# Mutating a nanobody against a Eubacteriales sporulation protein

The target is a sporulation protein from Eubacteriales, or possibly one domain of it: MQLPFNHNSLYDVPDVTPDIKKSSSKITIHDNHIIYIENYKCIISCSDTRILVKTKKNTISINGICLKIEYYCPEELKISGNILYINYE

The starting nanobody, numbered sequentially along its chain, is: EVQLLESGGGEVQPGGSLRLSCAASGFTFSLYDMSWYRQAPGKQREWVSTINYDGLPVYAESVKGRFTISRDNAKNTLYLQMSSLRAEDTAVYYCATSDTRRIAINDPDSFDYWGQGTLVTVKP

Modelled complex:
């Protein structure tokens, strides 16, 4: 049974969702303007039309116009711009 | 008070290598992201590479695989090792930083401090 809201919630917050066992990456997208990528390995390259991000299992290609990396650190990165499409490679 | 001084530019044949240095002073170098930019004659300033304070590098597509950014926090020095140089790499190379903790890559207006630049010429 699923809770109506799952705040990550009160039961399984912190250190262990199923995806933690596999080191999954999480991508959060706000409209077509902002992408957050969590748990990535490295940023392969960046231009204003394409940003390549390596994760444990894939390379993610973010494609668009006026793309920027707003910030990055070991835990996450934030991309902004006009996002047209995303490929897994 | 913040000073950035690039060196290591010069003339080189296509396919050659150069190592640029940027000596930094007037701030706690190890706490700041550092970037290289370049400007070819008649062109806009172009981002080349950034290394953040954690030591994580990011590269422009045009230089990935040919250039390596690094930093030596004990010497307050930023480096750019350039290899497989091409005529389109001819430019004045600048190092840059900001006094804000997070800066947008690909946006030179986000950088507060710039060096005077060092010229790299790749012969045609």
């Amino acid at each position: 049974m699923q809770l109506p809201f799952n705040h990550n919630s009160l039961y399984d917050v912190p250190d262990v969702t199923p995806d933690i066992k596999k080191s999954s990456s999480k991508i959060t997208i706000h409209d077509n303007h902002i992408i957050y990528i969590e748990n990535y390995k490295c940023i392969i390259s960046c231009s204003d039309t394409r940003i390549l991000v390596k994760t444990k299992k894939n390379t993610i290609s973010i494609n668009g116009i006026c793309l920027k990396i707003e910030y990055y650190c070991p835990e996450e990165l934030k991309i902004s711009g006009n996002i047209l499409y995303i490929n897994y490679e | 008070e913040v000073q950035l001084l690039e060196s290591g530019g010069g003339e080189v044949q296509p396919g050659g290598s150069l190592r640029l240095s940027c000596a930094a002073s007037g701030f706690t170098f190890s706490l700041y992201d550092m970037s290289w930019y370049r400007q070819a004659p008649g062109k806009q300033r172009e981002w080349v590479s950034t290394i953040n304070y954690d030591g994580l590098p990011v590269y422009a597509e045009s230089v990935k695989g040919r250039f390596t950014i690094s930093r030596d926090n004990a010497k307050n020095t930023l480096y750019l090792q350039m290899s497989s140089l091409r005529a389109e790499d001819t430019a004045v190379y600048y190092c840059a930083t900001s006094d804000t903790r997070r800066i947008a890559i690909n946006d030179p207006d986000s950088f507060d401090y710039w060096g005077q630049g060092t010229l790299v010429t790749v012969k045609p």

Every structure here is computed rather than measured, as is every verdict on whether a mutation strengthens, weakens or preserves binding.

## Design 1: N106V

N106, in the binder's CDR3 loop, hydrogen-bonds to the backbone of target L67. Does N106V reduce binding?

Result: Yes, predicted binding falls. The variant cannot be placed on the target with confidence. Valine's side chain cannot form hydrogen bonds, so losing the link to L67 is a likely cause. We keep N106.

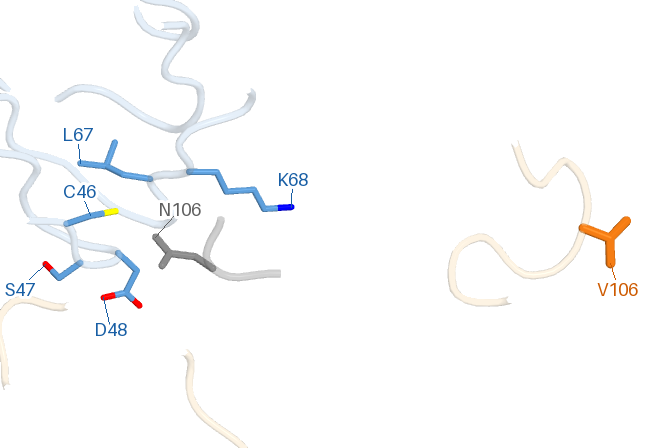
N106V laid onto the earlier pose near target C46, S47, D48, L67 and K68, with the old side chain gray, the new one orange and target residues blue. In every panel, a dashed line is a polar contact in that particular model; the text counts only contacts that most of the models share.

## Design 2: T100R

Binder T100, also in CDR3, has no steady contact with the target. Should we expect T100R to keep, gain or lose binding?

Result: It is predicted to gain binding. R100 makes no steady contact either, but binder N106 now rests against target K68. The benefit may be indirect, through the shape of the loop. This design becomes the running best.

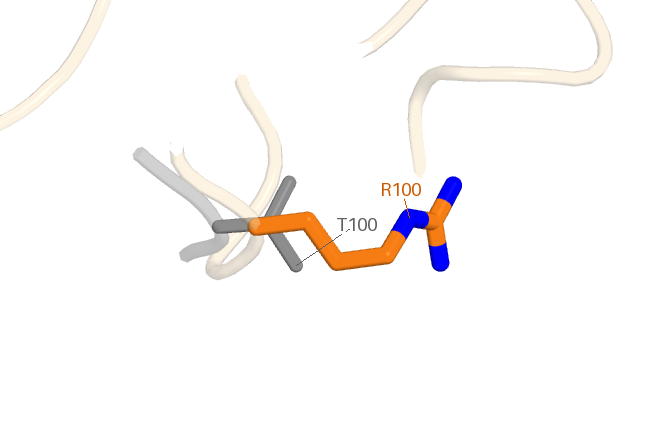
T100R, with no target residue close enough to draw.

## Design 3: F111Y

F111 is another CDR3 residue without a lasting target contact, and tyrosine adds a hydroxyl to its ring. Should we worry that F111Y might wreck binding?

Result: No, it is expected to enhance it. Y111 finds no steady partner on the target, so the contacts do not explain the gain. The running best now carries T100R and F111Y.

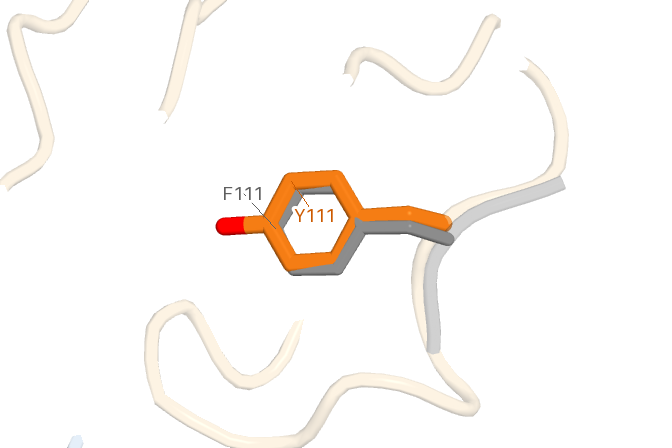
F111Y, with no target residue within drawing range.

## Design 4: S98K

Binder S98, near the start of CDR3, does not consistently touch the target. Does S98K, which brings a long, positively charged side chain, hurt binding?

Result: Yes, it badly hurts predicted binding here. K98 gains no steady contact, while binder I103 settles against target E70 and binder R102 leaves target Y71. The loop appears to rearrange, though why that costs so much is unclear. The running best stands.

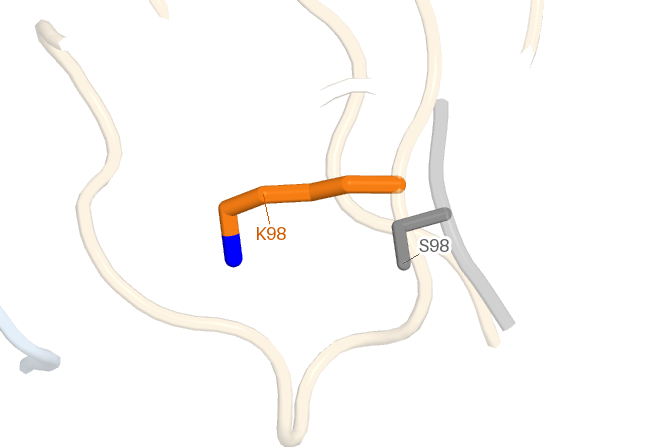
S98K, with no target residue near enough to show.

## Design 5: V58F and I103L

V58, in the binder's CDR2, sits against target I43 and Y72, while I103 in CDR3 only grazes target I69, E70 and Y71. Would the nanobody bind better or worse after V58F and I103L together?

Result: Far worse, according to the prediction, and no reliable pose emerges. A phenyl ring may be too bulky for the space valine fills, but we cannot separate the effects of the two mutations. Neither is kept.

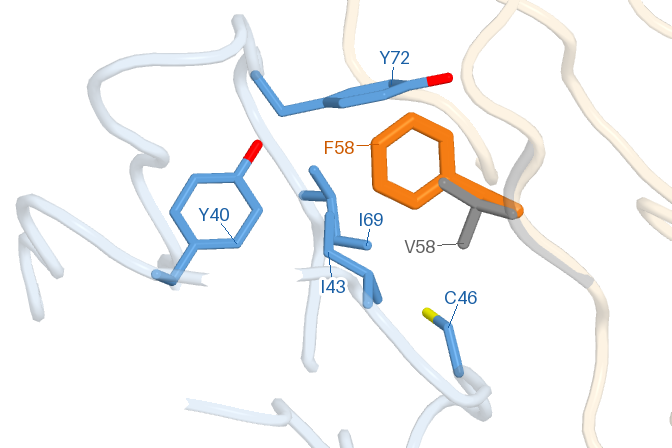
V58F laid onto the earlier pose, with target Y40, I43, C46, I69 and Y72.

## Design 6: N106E

In the running best, binder N106 hydrogen-bonds to the backbone of target L67 and I69 and leans on target K68. With N106E, is binding tightened or loosened?

Result: Greatly loosened, by the look of the prediction, which leaves the binder's position uncertain. Glutamate might seem a good partner for K68, but like valine it lacks a side-chain hydrogen-bond donor. Both mutations suggest that the target backbone here prefers asparagine's amide, which we retain.

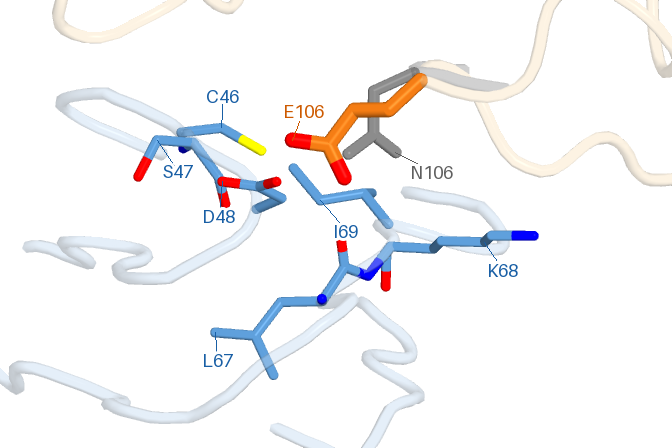
N106E laid onto the earlier pose, with target C46, S47, D48, L67, K68 and I69.

## Design 7: L56I

L56, in CDR2, lies against target Y72 and P74, and its backbone hydrogen-bonds to Y72. Does L56I reduce binding?

Result: Yes, it reduces computed binding. I56 keeps both the packing and the hydrogen bond with Y72 but no longer reaches P74. Isoleucine branches closer to the backbone than leucine does, which probably puts its bulk in a less useful place. Leucine stays.

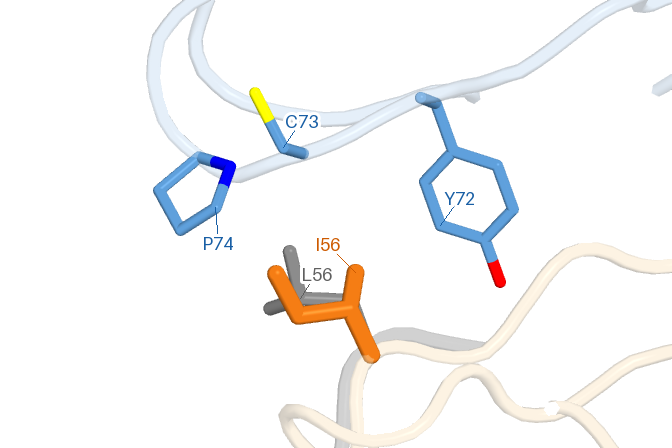
L56I beside target Y72, C73 and P74.

## Design 8: V58A

We return to binder V58, nestled against target I43 and Y72. Is the smaller V58A variant likely to keep, gain or lose binding?

Result: It is predicted to lose a great deal. A58 touches I43 but not Y72, and the pose shifts. Binder L56 loses its packing against target Y72 and P74, and binder K64 loses its hydrogen bond to the backbone of target I44. Valine seems to seat the surrounding interface, and we keep it.

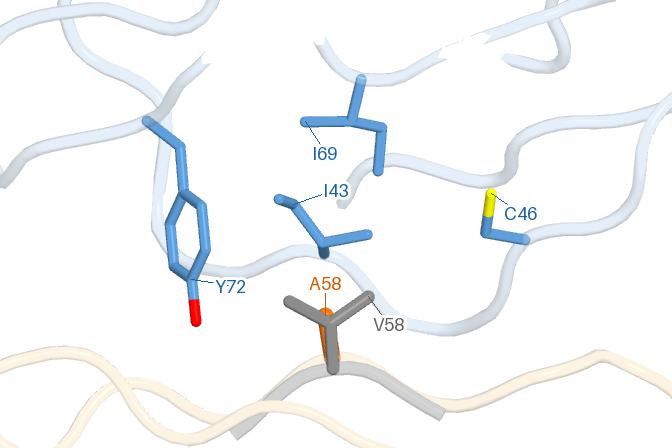
V58A with target I43, C46, I69 and Y72.

## Design 9: Y59F and R102N

Y59 in CDR2 shares a backbone-to-backbone hydrogen bond with target C46, and R102 in CDR3 rests on target Y71. Should we be worried about making Y59F and R102N together?

Result: Yes, binding is predicted to worsen. F59 preserves the backbone bond, whereas N102 has no steady hold on the target. That casts suspicion on R102N, although this pair alone cannot settle the matter. Neither mutation is carried forward.

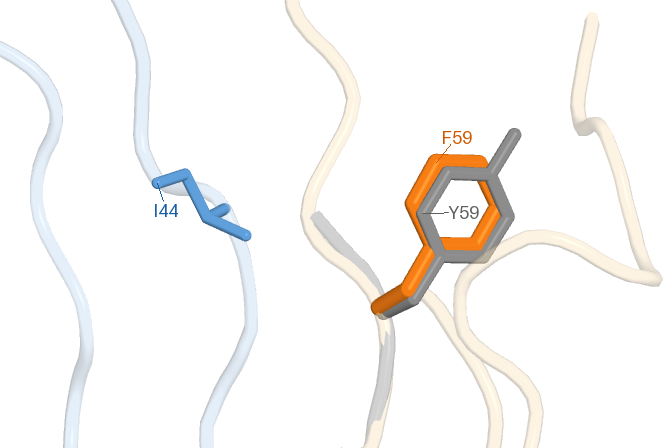
Y59F with target I44.

## Design 10: I105F

I105, in CDR3, pairs its backbone with that of target I69 and fits its side chain against target I69 and Y72. Does I105F hurt binding?

Result: Yes, modelled binding suffers severely, and there is no dependable pose from which to read new contacts. Phenylalanine is also hydrophobic, so the likely trouble is the size and shape of its rigid ring. I105 remains.

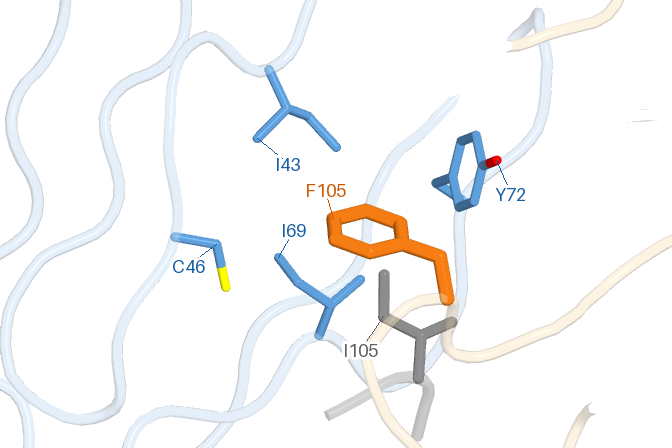
I105F with target I43, C46, I69 and Y72.

## Design 11: N52F

N52, in CDR2, sits against target Y72 and hydrogen-bonds to it through the binder's backbone. Would binding be better or worse after N52F?

Result: Much worse, the prediction says, with no trustworthy placement of the binder. We might hope for aromatic stacking with Y72, but a large nonpolar ring probably crowds a spot suited to a small polar side chain. We keep asparagine.

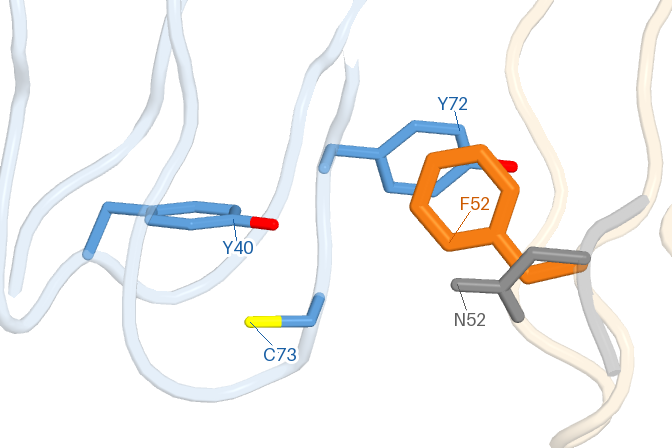
N52F laid onto the earlier pose, with target Y40, Y72 and C73.

## Design 12: L56V

Consider binder L56 again, spanning target Y72 and P74. With the shorter side chain of L56V, is binding tightened or loosened?

Result: Sharply loosened, as modelled. V56 keeps the packing and backbone hydrogen bond with Y72 but misses P74, and binder D54 loses its contact with P74 too. Together with L56I, this suggests that leucine's reach toward the proline matters. The running best is unchanged.

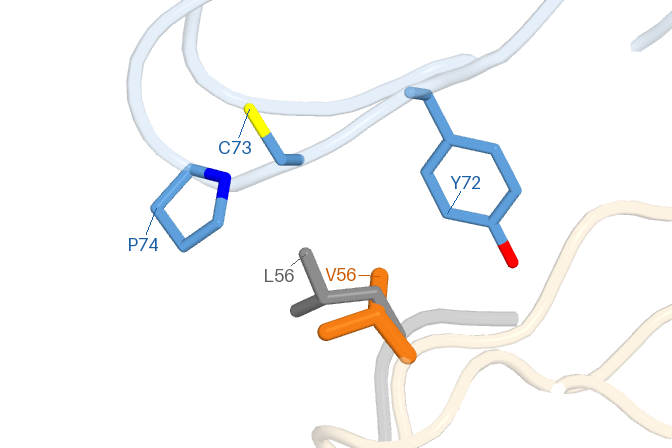
L56V beside target Y72, C73 and P74.

## Design 13: Y59F

Binder Y59 holds target C46 backbone to backbone. Does Y59F on its own, which removes only the ring's hydroxyl, reduce binding?

Result: No, predicted binding holds at about the same level. The bond to C46 survives, as it does not need the hydroxyl. This points to R102N as the source of the loss in design 9. With no clear gain, Y59F is not adopted.

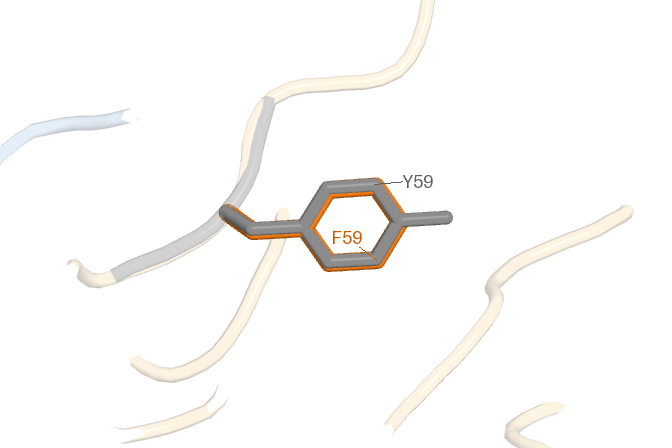
Y59F, with no target residue close enough to draw.

## Design 14: I103G

Binder I103 only brushes target I69, E70 and Y71. Should we expect I103G, which removes the side chain altogether, to keep, gain or lose binding?

Result: It is expected to gain binding. G103 just skims E70, and binder R102 comes away from target Y71, so that contact is evidently dispensable in this setting. No new contact explains the gain, though glycine may let CDR3 bend with less strain. I103G joins T100R and F111Y in the running best.

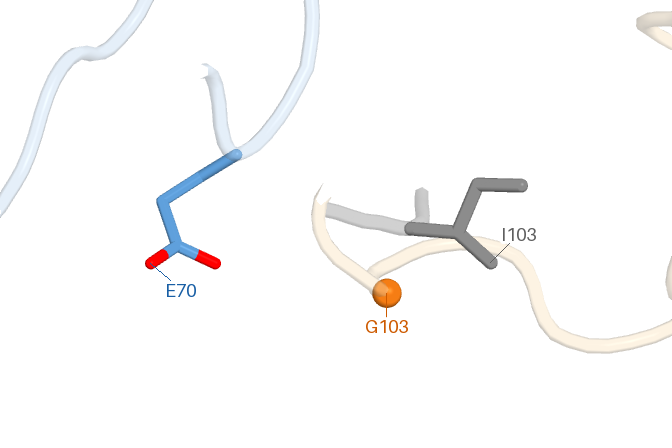
I103G with target E70.

## Design 15: Y53S and S98K

Neither Y53 in CDR2 nor S98 in CDR3 keeps a steady contact with the target. Should we worry that Y53S and S98K together might wreck binding?

Result: No, the pair is predicted to enhance it. Neither new residue engages the target steadily. Elsewhere, binder L56 gains contact with target C73 and binder R100 settles on target Y71, while binder E61 loses a hydrogen bond to target S47.

Recall that S98K is very unfavorable in design 4. It now has both Y53S and I103G for company, so its effect may depend on its surroundings, and we cannot credit either new mutation alone. Both enter the running best.

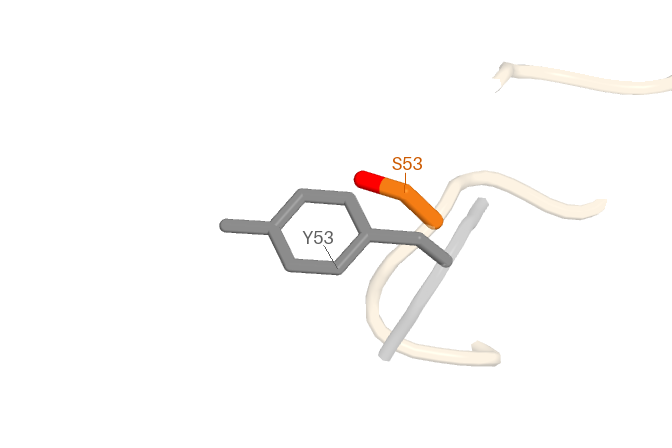
Y53S, with no target residue within drawing range.

## Design 16: A104I

A104, in CDR3, tucks its methyl group against target K68 and E70. Does A104I hurt binding?

Result: Yes, computed binding drops steeply. I104 still touches K68 and E70, but binder R100 loses target Y71. A bulky hydrophobic group may fit poorly between these charged side chains and push the loop out of position. Alanine stays.

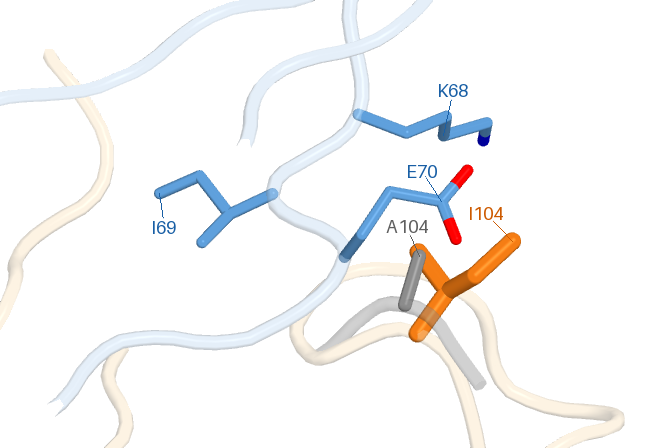
A104I with target K68, I69 and E70.

## The final design

The overall best is design 15, which carries Y53S, S98K, T100R, I103G and F111Y. It is predicted to bind far better than the starting nanobody, and its interface is modelled with confidence.

Its sequence is: EVQLLESGGGEVQPGGSLRLSCAASGFTFSLYDMSWYRQAPGKQREWVSTINSDGLPVYAESVKGRFTISRDNAKNTLYLQMSSLRAEDTAVYYCATKDRRRGAINDPDSYDYWGQGTLVTVKP

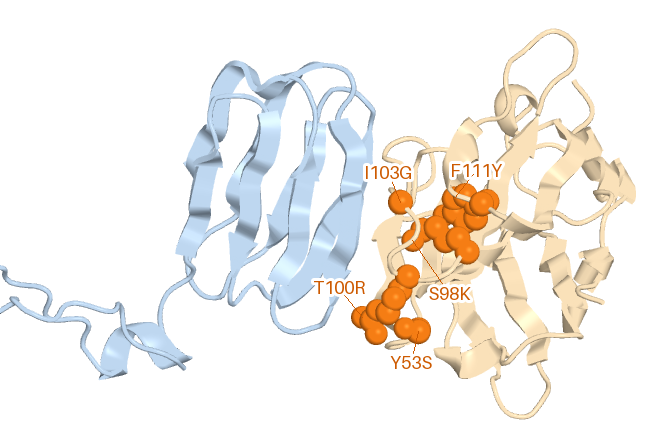
The whole final complex, with the target pale blue, the binder pale orange and the side chains that differ from the start as orange spheres.

## What this target wants from a binder

The predictions favor closely fitted aliphatic side chains around target I43, I69, Y72 and P74. On the binder, that means leucine at 56 for reach, valine at 58 and isoleucine at 105. They also favor asparagine at 52 and 106, where compact amides hydrogen-bond to the target backbone, N52 at Y72 and N106 at L67 and I69. A small alanine suits position 104, against target K68 and E70.

Backbone pairing ties binder I105 to target I69, and binder Y59 and E61 to target C46; position 59 accepts phenylalanine as well as tyrosine. From the binder's framework, W47 meets target C46, E61 forms a salt bridge with target R50, and K64 holds target I44 and S45. Binder D54 and D107 touch target P74 and K68, respectively. These framework and aspartate positions are untested by mutation.

The predicted gains come from positions with little or no direct contact beforehand: arginine at 100, which eventually reaches target Y71, glycine at 103, tyrosine at 111, and S53 with K98 when G103 is present.

The predictions argue against phenylalanine at 52 or 105 and possibly 58, alanine at 58, isoleucine or valine at 56, isoleucine at 104, and valine or glutamate at 106. R102N and S98K without its later companions also look unfavorable. Overall, they favor preserving the fitted core and varying the loop residues around it.